# Editing a nanobody against a cobalamin B12-binding domain-containing protein

The target is a cobalamin B12-binding domain-containing protein from the Terrabacteria group.

Target sequence: MVSLNKKNRVLITKIGLDSHVRGAKLVAKALRDAGMEVVYLGSFQSPESIVEASLQEDVDVIGISCHCGEHLTLVPLVLDLLRQRNIEDIPVIVGGVIPREDVPDLKSKGIAEVFLTGAHLDDIVEYIDQLCALKG

Starting nanobody, numbered sequentially rather than by an antibody scheme: QVQLVESGGGLVQPRGSLRLSCAASGFSSSIIRMSWYRQAPGKEREMVSTIEALTDTTNYSDSVKGRFTISRDNAKNTVYLHMNSLKPEDTAVYYCNALFGRRLPWGQGTQVTVSS

Modelled complex:
């Protein structure tokens, strides 16, 4: 299909003042090993910088790692900014230290999947690969 | 442009059964999740059941677990809610929604009324 010349490109980032980067780095490496192109932003990203990078790099999926409750406030801000910019086709996943009771609320707001502590890297990679395949 | 059309609602006696359908059309990307919600008069809309398209994982609220079953027909982009052992407390407008990328379109709803 001629329109599919672009490689699958996944943005992986932390958000807010959270400096816990090891999990996000492992996911980024696993995605690269699986043949995906990864834009890794690291720590100290604002909702605005994540949305801008997503547009500039034309990413297919946004992955946000949260360890300190950022999923309650900052992740919704990312979703709001994406909507304001009319970016409606890029799925967002969330991972990290997320209380199980917060997962339904995240999904009701349009998060495609939440990966909790202990999720296997292979499962995360497979899900993201399948998610990218849904984008025709 | 995306349309979700619910059907199958109606009036039913307690302990009766109904099957709701929700057909999705007009979308440009594949469905990630399809869900049923319900809203009783004066209450907030609440999740009833979800099905994840990529994993076929289903989830149910505690109030319907064991009585309701969600399923889907991938060929028709249709999701079903089989409702058994219905109670007056299940009376509500039932809404379907679906996740496409980040979009969460809603159907217009179908009324389910369980007589007292």
């Amino acid at each position: 299909m001629v329109s599919l010349n672009k490689k699958n490109r996944v943005l992986i980032t932390k958000i807010g003042l959270d400096s816990h980067v090891r999990g996000a780095k492992l996911v980024a490496k696993a995605l690269r090993d699986a043949g995906m192109e990864v834009v890794y932003l690291g720590s100290f990203q604002s909702p605005e910088s994540i949305v801008e990078a997503s547009l500039q790099e034309d990413v297919d999926v946004i992955g946000i790692s949260c360890h300190c409750g950022e999923h309650l406030t900052l992740v919704p801000l990312v979703l709001d900014l994406l909507r304001q910019r009319n970016i409606e086709d890029i799925p967002v996943i969330v991972g990290g230290v997320i209380p199980r009771e917060d997962v339904p609320d995240l999904k009701s707001k349009g998060i495609a999947e939440v990966f909790l502590t202990g999720a296997h890297l292979d499962d995360i990679v497979e899900y993201i690969d399948q998610l990218c395949a849904l984008k025709g | 442009q995306v349309q979700l059309v619910e059907s199958g609602g109606g009036l039913v006696q307690p302990r009766g059964s109904l099957r709701l359908s929700c057909a999705a059309s007009g979308f440009s990307s594949s469905i990630i999740r399809m869900s049923w919600y319900r809203q009783a008069p004066g209450k907030e809309r609440e999740m009833v059941s979800t099905i994840e398209a990529l994993t076929d994982t289903t989830n149910y609220s505690d109030s319907v677990k064991g009585r309701f079953t969600i399923s889907r027909d991938n060929a028709k982009n249709t999701v079903y809610l089989h409702m058994n052992s219905l109670k007056p407390e299940d009376t509500a407008v039932y809404y379907c929604n679906a996740l496409f990328g980040r979009r969460l379109p809603w159907g217009q709803g179908t009324q389910v009324t369980v007589s007292s």

All structures and effects described here are computed, with each outcome judged from a predicted interface rather than measured.

1. Is the Ile32Phe candidate worse at binding the target than the starting design, our first reference? Prediction: yes, far worse. The binder's Ile32, in CDR1, rests against target Ala112 and Leu131. With phenylalanine there, no reliable binding arrangement emerges. Both side chains are hydrophobic, so the likely difficulty is fitting a larger, rigid ring.

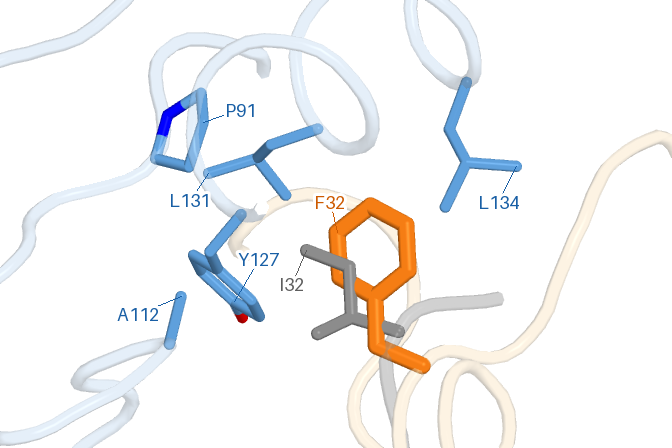
Ile32Phe, with the old side chain in gray, the new one in orange, and target residues including Ala112 and Leu131 in blue. These views use one predicted model apiece and draw its polar contacts as dashes; the description keeps to bonds found in a majority of the models.

2. Does Arg33Tyr hurt binding? Prediction: yes, badly. Arg33, in CDR1, hydrogen-bonds to the backbone of target Ile111 and Ala112 and lies against target Lys107, despite their shared positive charge. Tyrosine removes that like-charge pairing, but the candidate cannot be placed with confidence. Arginine's hydrogen bonds probably outweigh any repulsion.

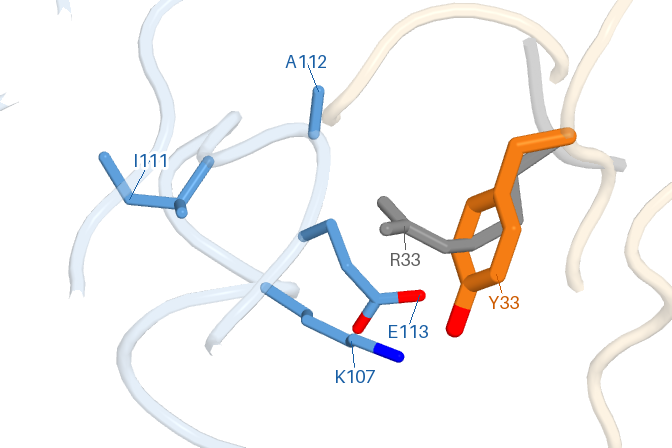
Arg33Tyr, overlaid on the earlier pose beside target Lys107, Ile111 and Ala112.

3. I'm curious: does Leu99Arg leave the target bound more firmly than the reference does? Prediction: no, much less firmly. Leu99, in CDR3, covers target Gly110 and Ala112, whereas the arginine version finds no convincing pose. These small loop residues offer no countercharge, so they plausibly suit a compact nonpolar partner better than a long, charged one.

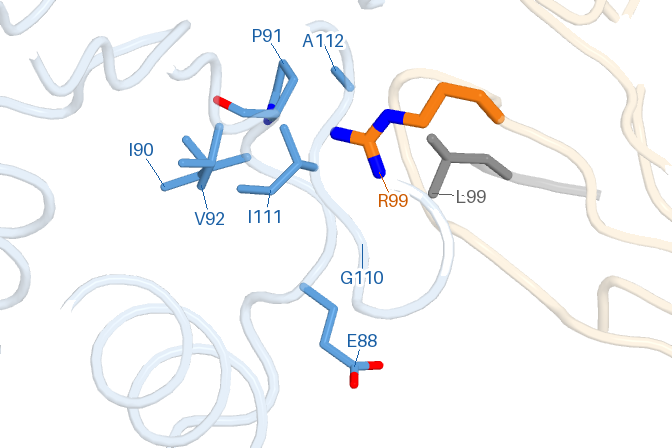
Leu99Arg among target residues including Pro91, Gly110 and Ala112.

4. I only have budget for candidates expected to improve binding. Does Phe100Ile qualify? Prediction: it qualifies; binding goes up. Either residue at this CDR3 position only grazes target Glu88. Elsewhere, binder Ser30 gains a hydrogen bond to the backbone of target Leu134, while binder Arg102 loses contact with target Val92. These changes do not clearly explain the gain. The candidate becomes the reference.

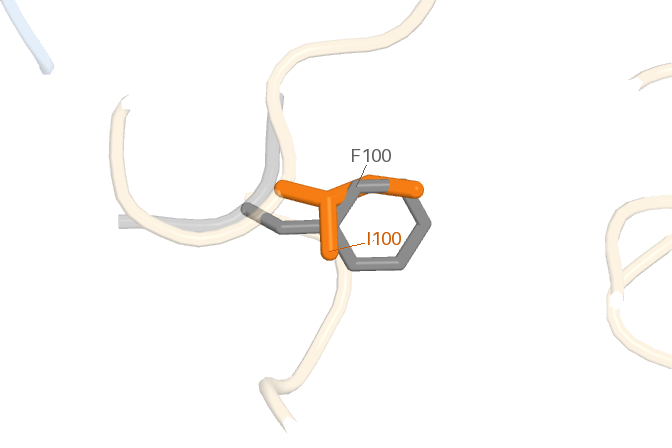
Phe100Ile, with no target residue close enough to draw.

5. Is the Leu54Ile candidate a worse binder than the reference? Prediction: no, it is better. Both side chains at this CDR2 position meet Tyr127, Gln130, Leu131 and Leu134 on a target helix. Binder Arg102 gains a hydrogen bond to the backbone of target Ile90, while binder Ser30 loses its recently acquired one. Isoleucine branches closer to the backbone and may fit the helix more snugly, though its partners are unchanged. The edit joins Phe100Ile in the reference.

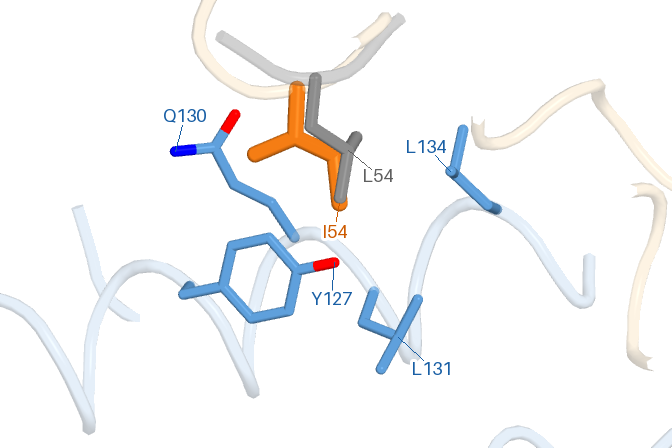
Leu54Ile beside target Tyr127, Gln130, Leu131 and Leu134.

6. Does Ile54Phe hurt binding? Prediction: yes, severely. Phenylalanine touches the same target residues as isoleucine, namely Tyr127, Gln130, Leu131 and Leu134, so the contacts alone do not account for the loss. Since leucine is also accommodated here, a reasonable inference is that this surface prefers a branched aliphatic group to a broad, flat ring.

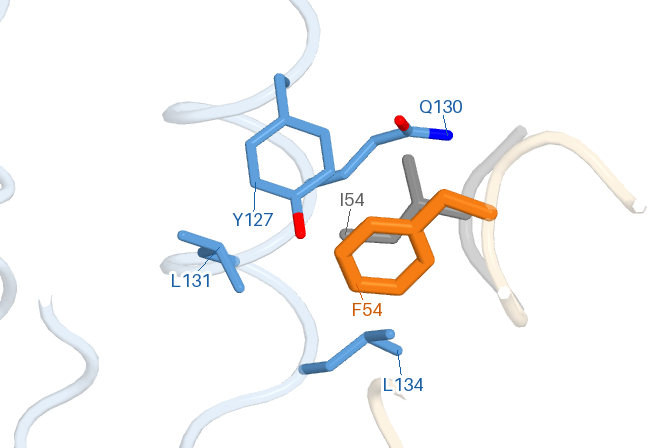
Ile54Phe beside target Tyr127, Gln130, Leu131 and Leu134.

7. I would appreciate your insight: does Ile100Val give a firmer hold on the target than the reference has? Prediction: no, about as firm. Valine is one carbon shorter and, like isoleucine, merely brushes target Glu88. That carbon apparently contributes little to the interface. The reference keeps Ile100.

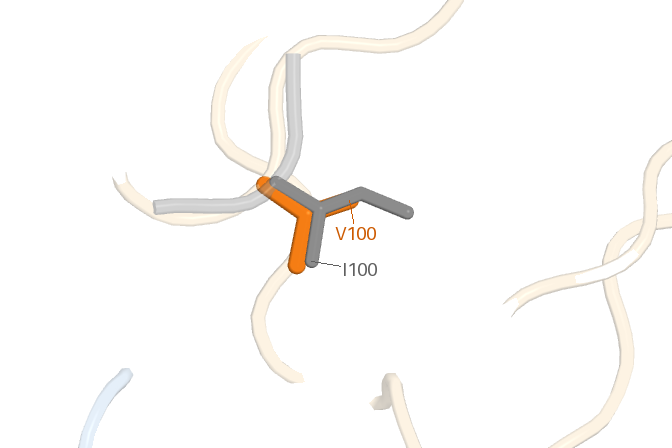
Ile100Val, with no target residue near enough to show.

8. My budget covers only predicted improvements. Does Ile32Tyr qualify? Prediction: it doesn't; binding goes down. Tyrosine keeps the contact with target Leu131, gives up Ala112 and reaches Pro91 and Leu134. Elsewhere, binder Ser30 regains its bond to target Leu134, and binder Thr55 meets target Tyr127. Binder Arg102 picks up target Arg83 but loses its hydrogen bond to Ile87 and its packing against Ile90. As with phenylalanine, a ring at position 32 seems to disturb the fit, and new contacts need not mean a better interface.

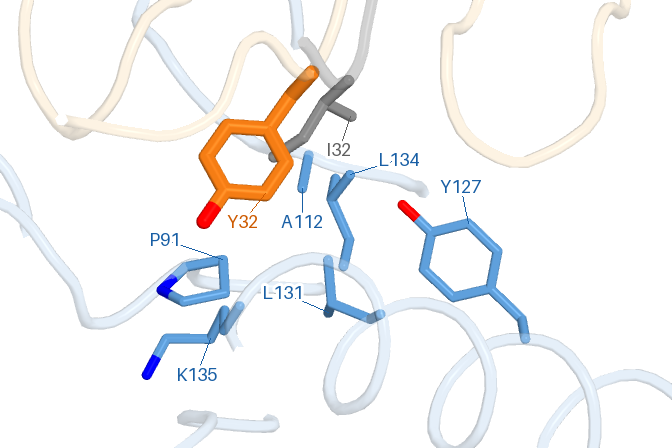
Ile32Tyr among target residues including Pro91, Ala112, Leu131 and Leu134.

9. Is Arg33Tyr, now made alongside Ile54 and Ile100, worse at binding than the reference? Prediction: yes, far worse. In this reference, Arg33 hydrogen-bonds to the backbone of target Lys107 as well as Ile111 and Ala112. Tyrosine again leaves the binding arrangement uncertain. Its single hydroxyl probably cannot replace the spread of hydrogen-bond donors at arginine's tip.

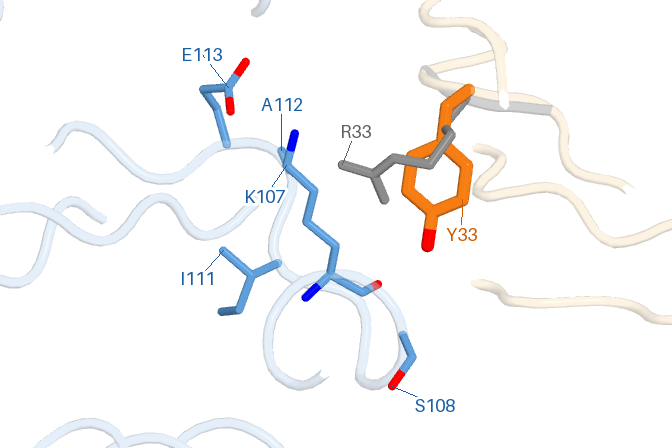
Arg33Tyr, overlaid on the earlier pose near target Lys107, Ser108, Ile111 and Ala112.

10. Does Arg102Ile hurt binding? Prediction: no, it helps. Arg102, in CDR3, lies against target Leu82, Glu88 and Ile90 and hydrogen-bonds to the backbone of Ile87 and Ile90. Isoleucine gives up those bonds and nestles among target Leu79, Leu82, Arg83, Glu88 and Val92. Its own backbone keeps a hydrogen bond to the Glu88 backbone and adds one to Arg83, while binder Ser30 again bonds to target Leu134. The leucines and valine suggest a largely hydrophobic pocket that isoleucine suits better than a charged group does. The edit is carried into the reference.

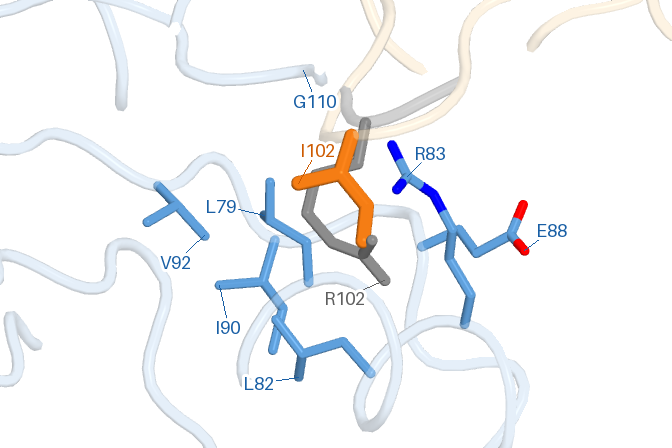
Arg102Ile among target residues including Leu79, Leu82, Arg83, Glu88 and Val92.

11. I wonder, does Ile102Asp leave the target more firmly bound than the reference does? Prediction: no, far less firmly. Aspartate loses all of isoleucine's contacts and instead touches target Leu131, in another part of the site. Binder Ser30 loses its hydrogen bond, and binder Arg103 no longer rests on target Glu88. A short, negative side chain is probably costly to bury in a hydrophobic pocket, particularly beside that glutamate.

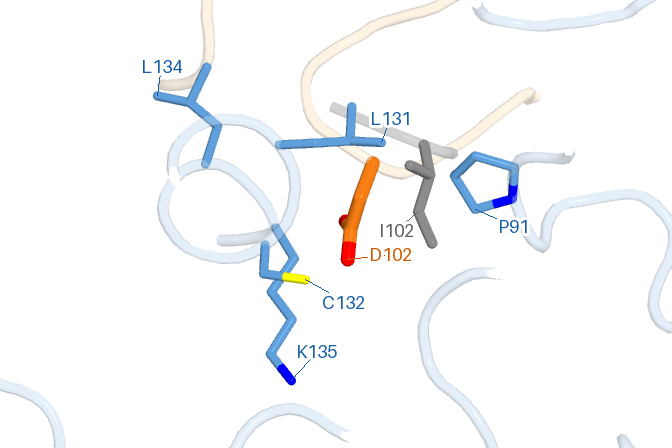
Ile102Asp, with the old binder overlaid on the new pose near target Pro91, Leu131 and Leu134.

12. I can only afford candidates modelled to bind better. Does Ser30Pro qualify? Prediction: it doesn't; binding is about flat. Ser30, in CDR1, touches target Leu134 and hydrogen-bonds to its backbone. Proline loses the bond but contacts both Leu134 and Lys135, while binder Ile32 gains contact with target Pro91. The added packing may offset the lost bond, or that bond may matter little. Ser30 stays.

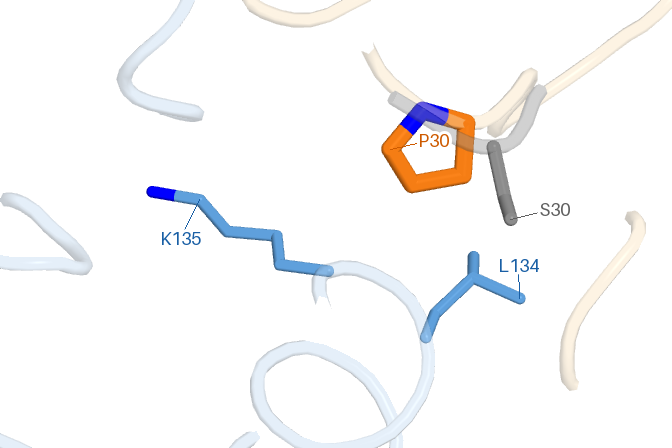
Ser30Pro beside target Leu134 and Lys135.

13. Is the Ile54Gln candidate worse at binding than the reference? Prediction: yes, much worse. Isoleucine sits against target Tyr127, Gln130, Leu131 and Leu134, but glutamine finds no consistent partner. The pose shifts, binder Arg33 loses its bond to target Ile111, and binder Leu99 leaves target Ala112. This suggests that well-fitted nonpolar packing at position 54 helps hold other contacts in place.

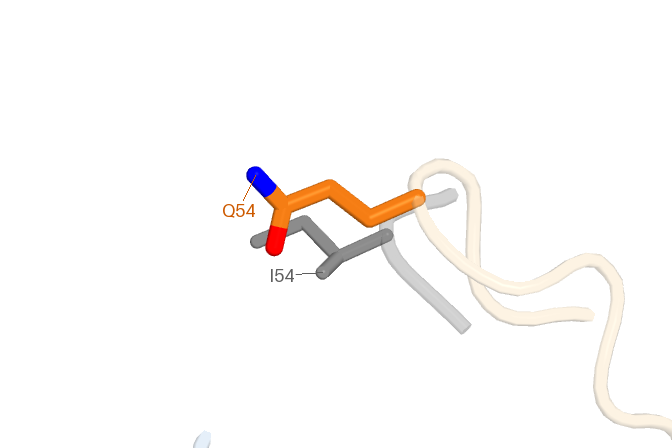
Ile54Gln, with the old binder overlaid on the new pose and no target residue close enough to draw.

14. Does Leu104Gln hurt binding? Prediction: no, binding is essentially unchanged. Leu104, in CDR3, leans on target Lys109 and Gly110. Glutamine instead hydrogen-bonds to target Arg83 and the backbone of Ser108, while binder Arg103 loses its salt bridge to target Asp89. The gains and losses appear to balance, and the reference keeps leucine.

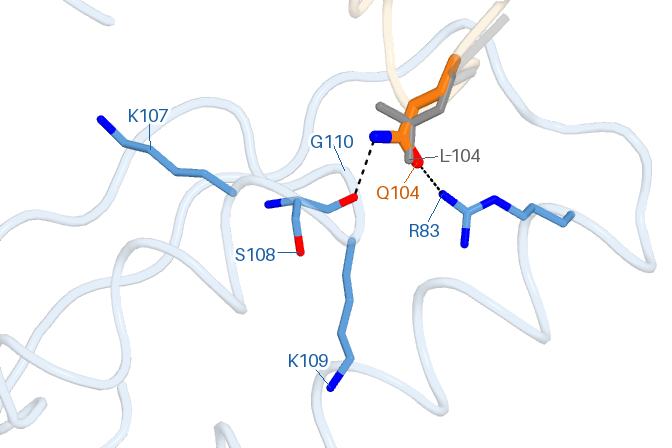
Leu104Gln near target Arg83, Ser108, Lys109 and Gly110.

15. With a budget only for predicted gains in binding, does Gly101Glu qualify? Prediction: it doesn't; binding drops sharply. Gly101, in CDR3, skims target Glu88, Asp89, Ile90, Pro91 and Gly110. The glutamate version yields no dependable pose. Crowding, repulsion from the target's acidic residues or loss of glycine's backbone freedom could each be responsible.

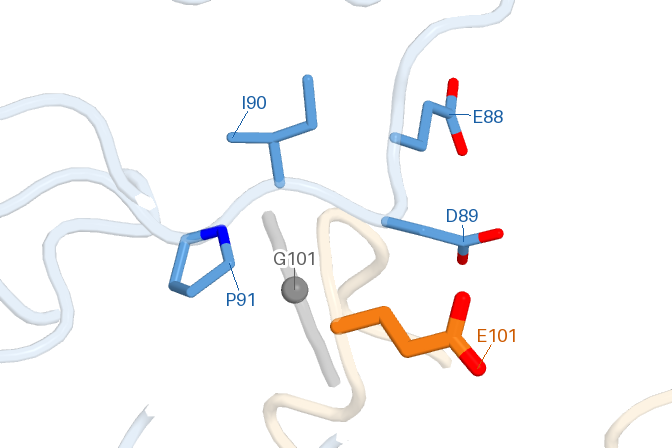
Gly101Glu, overlaid on the earlier pose beside target Glu88, Asp89, Ile90 and Pro91.

The best design overall is Leu54Ile + Phe100Ile + Arg102Ile. It is predicted to bind far better than the starting nanobody, with a confidently modelled interface.

Final sequence: QVQLVESGGGLVQPRGSLRLSCAASGFSSSIIRMSWYRQAPGKEREMVSTIEAITDTTNYSDSVKGRFTISRDNAKNTVYLHMNSLKPEDTAVYYCNALIGIRLPWGQGTQVTVSS

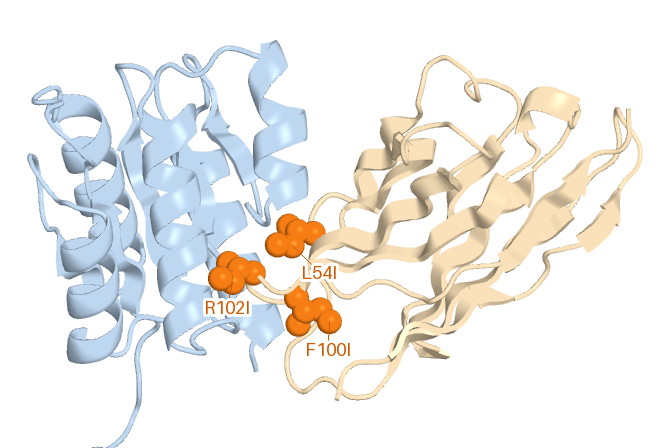
The final complex, with the target in pale blue, the binder in pale orange and the side chains of Leu54Ile + Phe100Ile + Arg102Ile as orange spheres.

The predictions favor branched, nonpolar side chains at the main packing sites. Binder Ile54 meets the target helix from Tyr127 to Leu134, and binder Ile102 sits among target Leu79, Leu82 and Val92. Binder Ile32 and Leu99 cover the surface around target Ala112. Among the polar contacts, the predictions favor keeping binder Arg33 bonded to the target backbone. Salt bridges from binder Glu52 to target Lys107 and from binder Arg103 to target Asp89 are also present, though no edit tests them directly.

Within CDR3, the predictions favor glycine at 101 and isoleucine or valine over phenylalanine at 100. Binder positions 30 and 104 look more forgiving, accepting proline and glutamine respectively. The choices to avoid, as modelled, are aromatic rings at 32, 33 and 54, glutamine at 54, and charged side chains at 99, 101 and 102.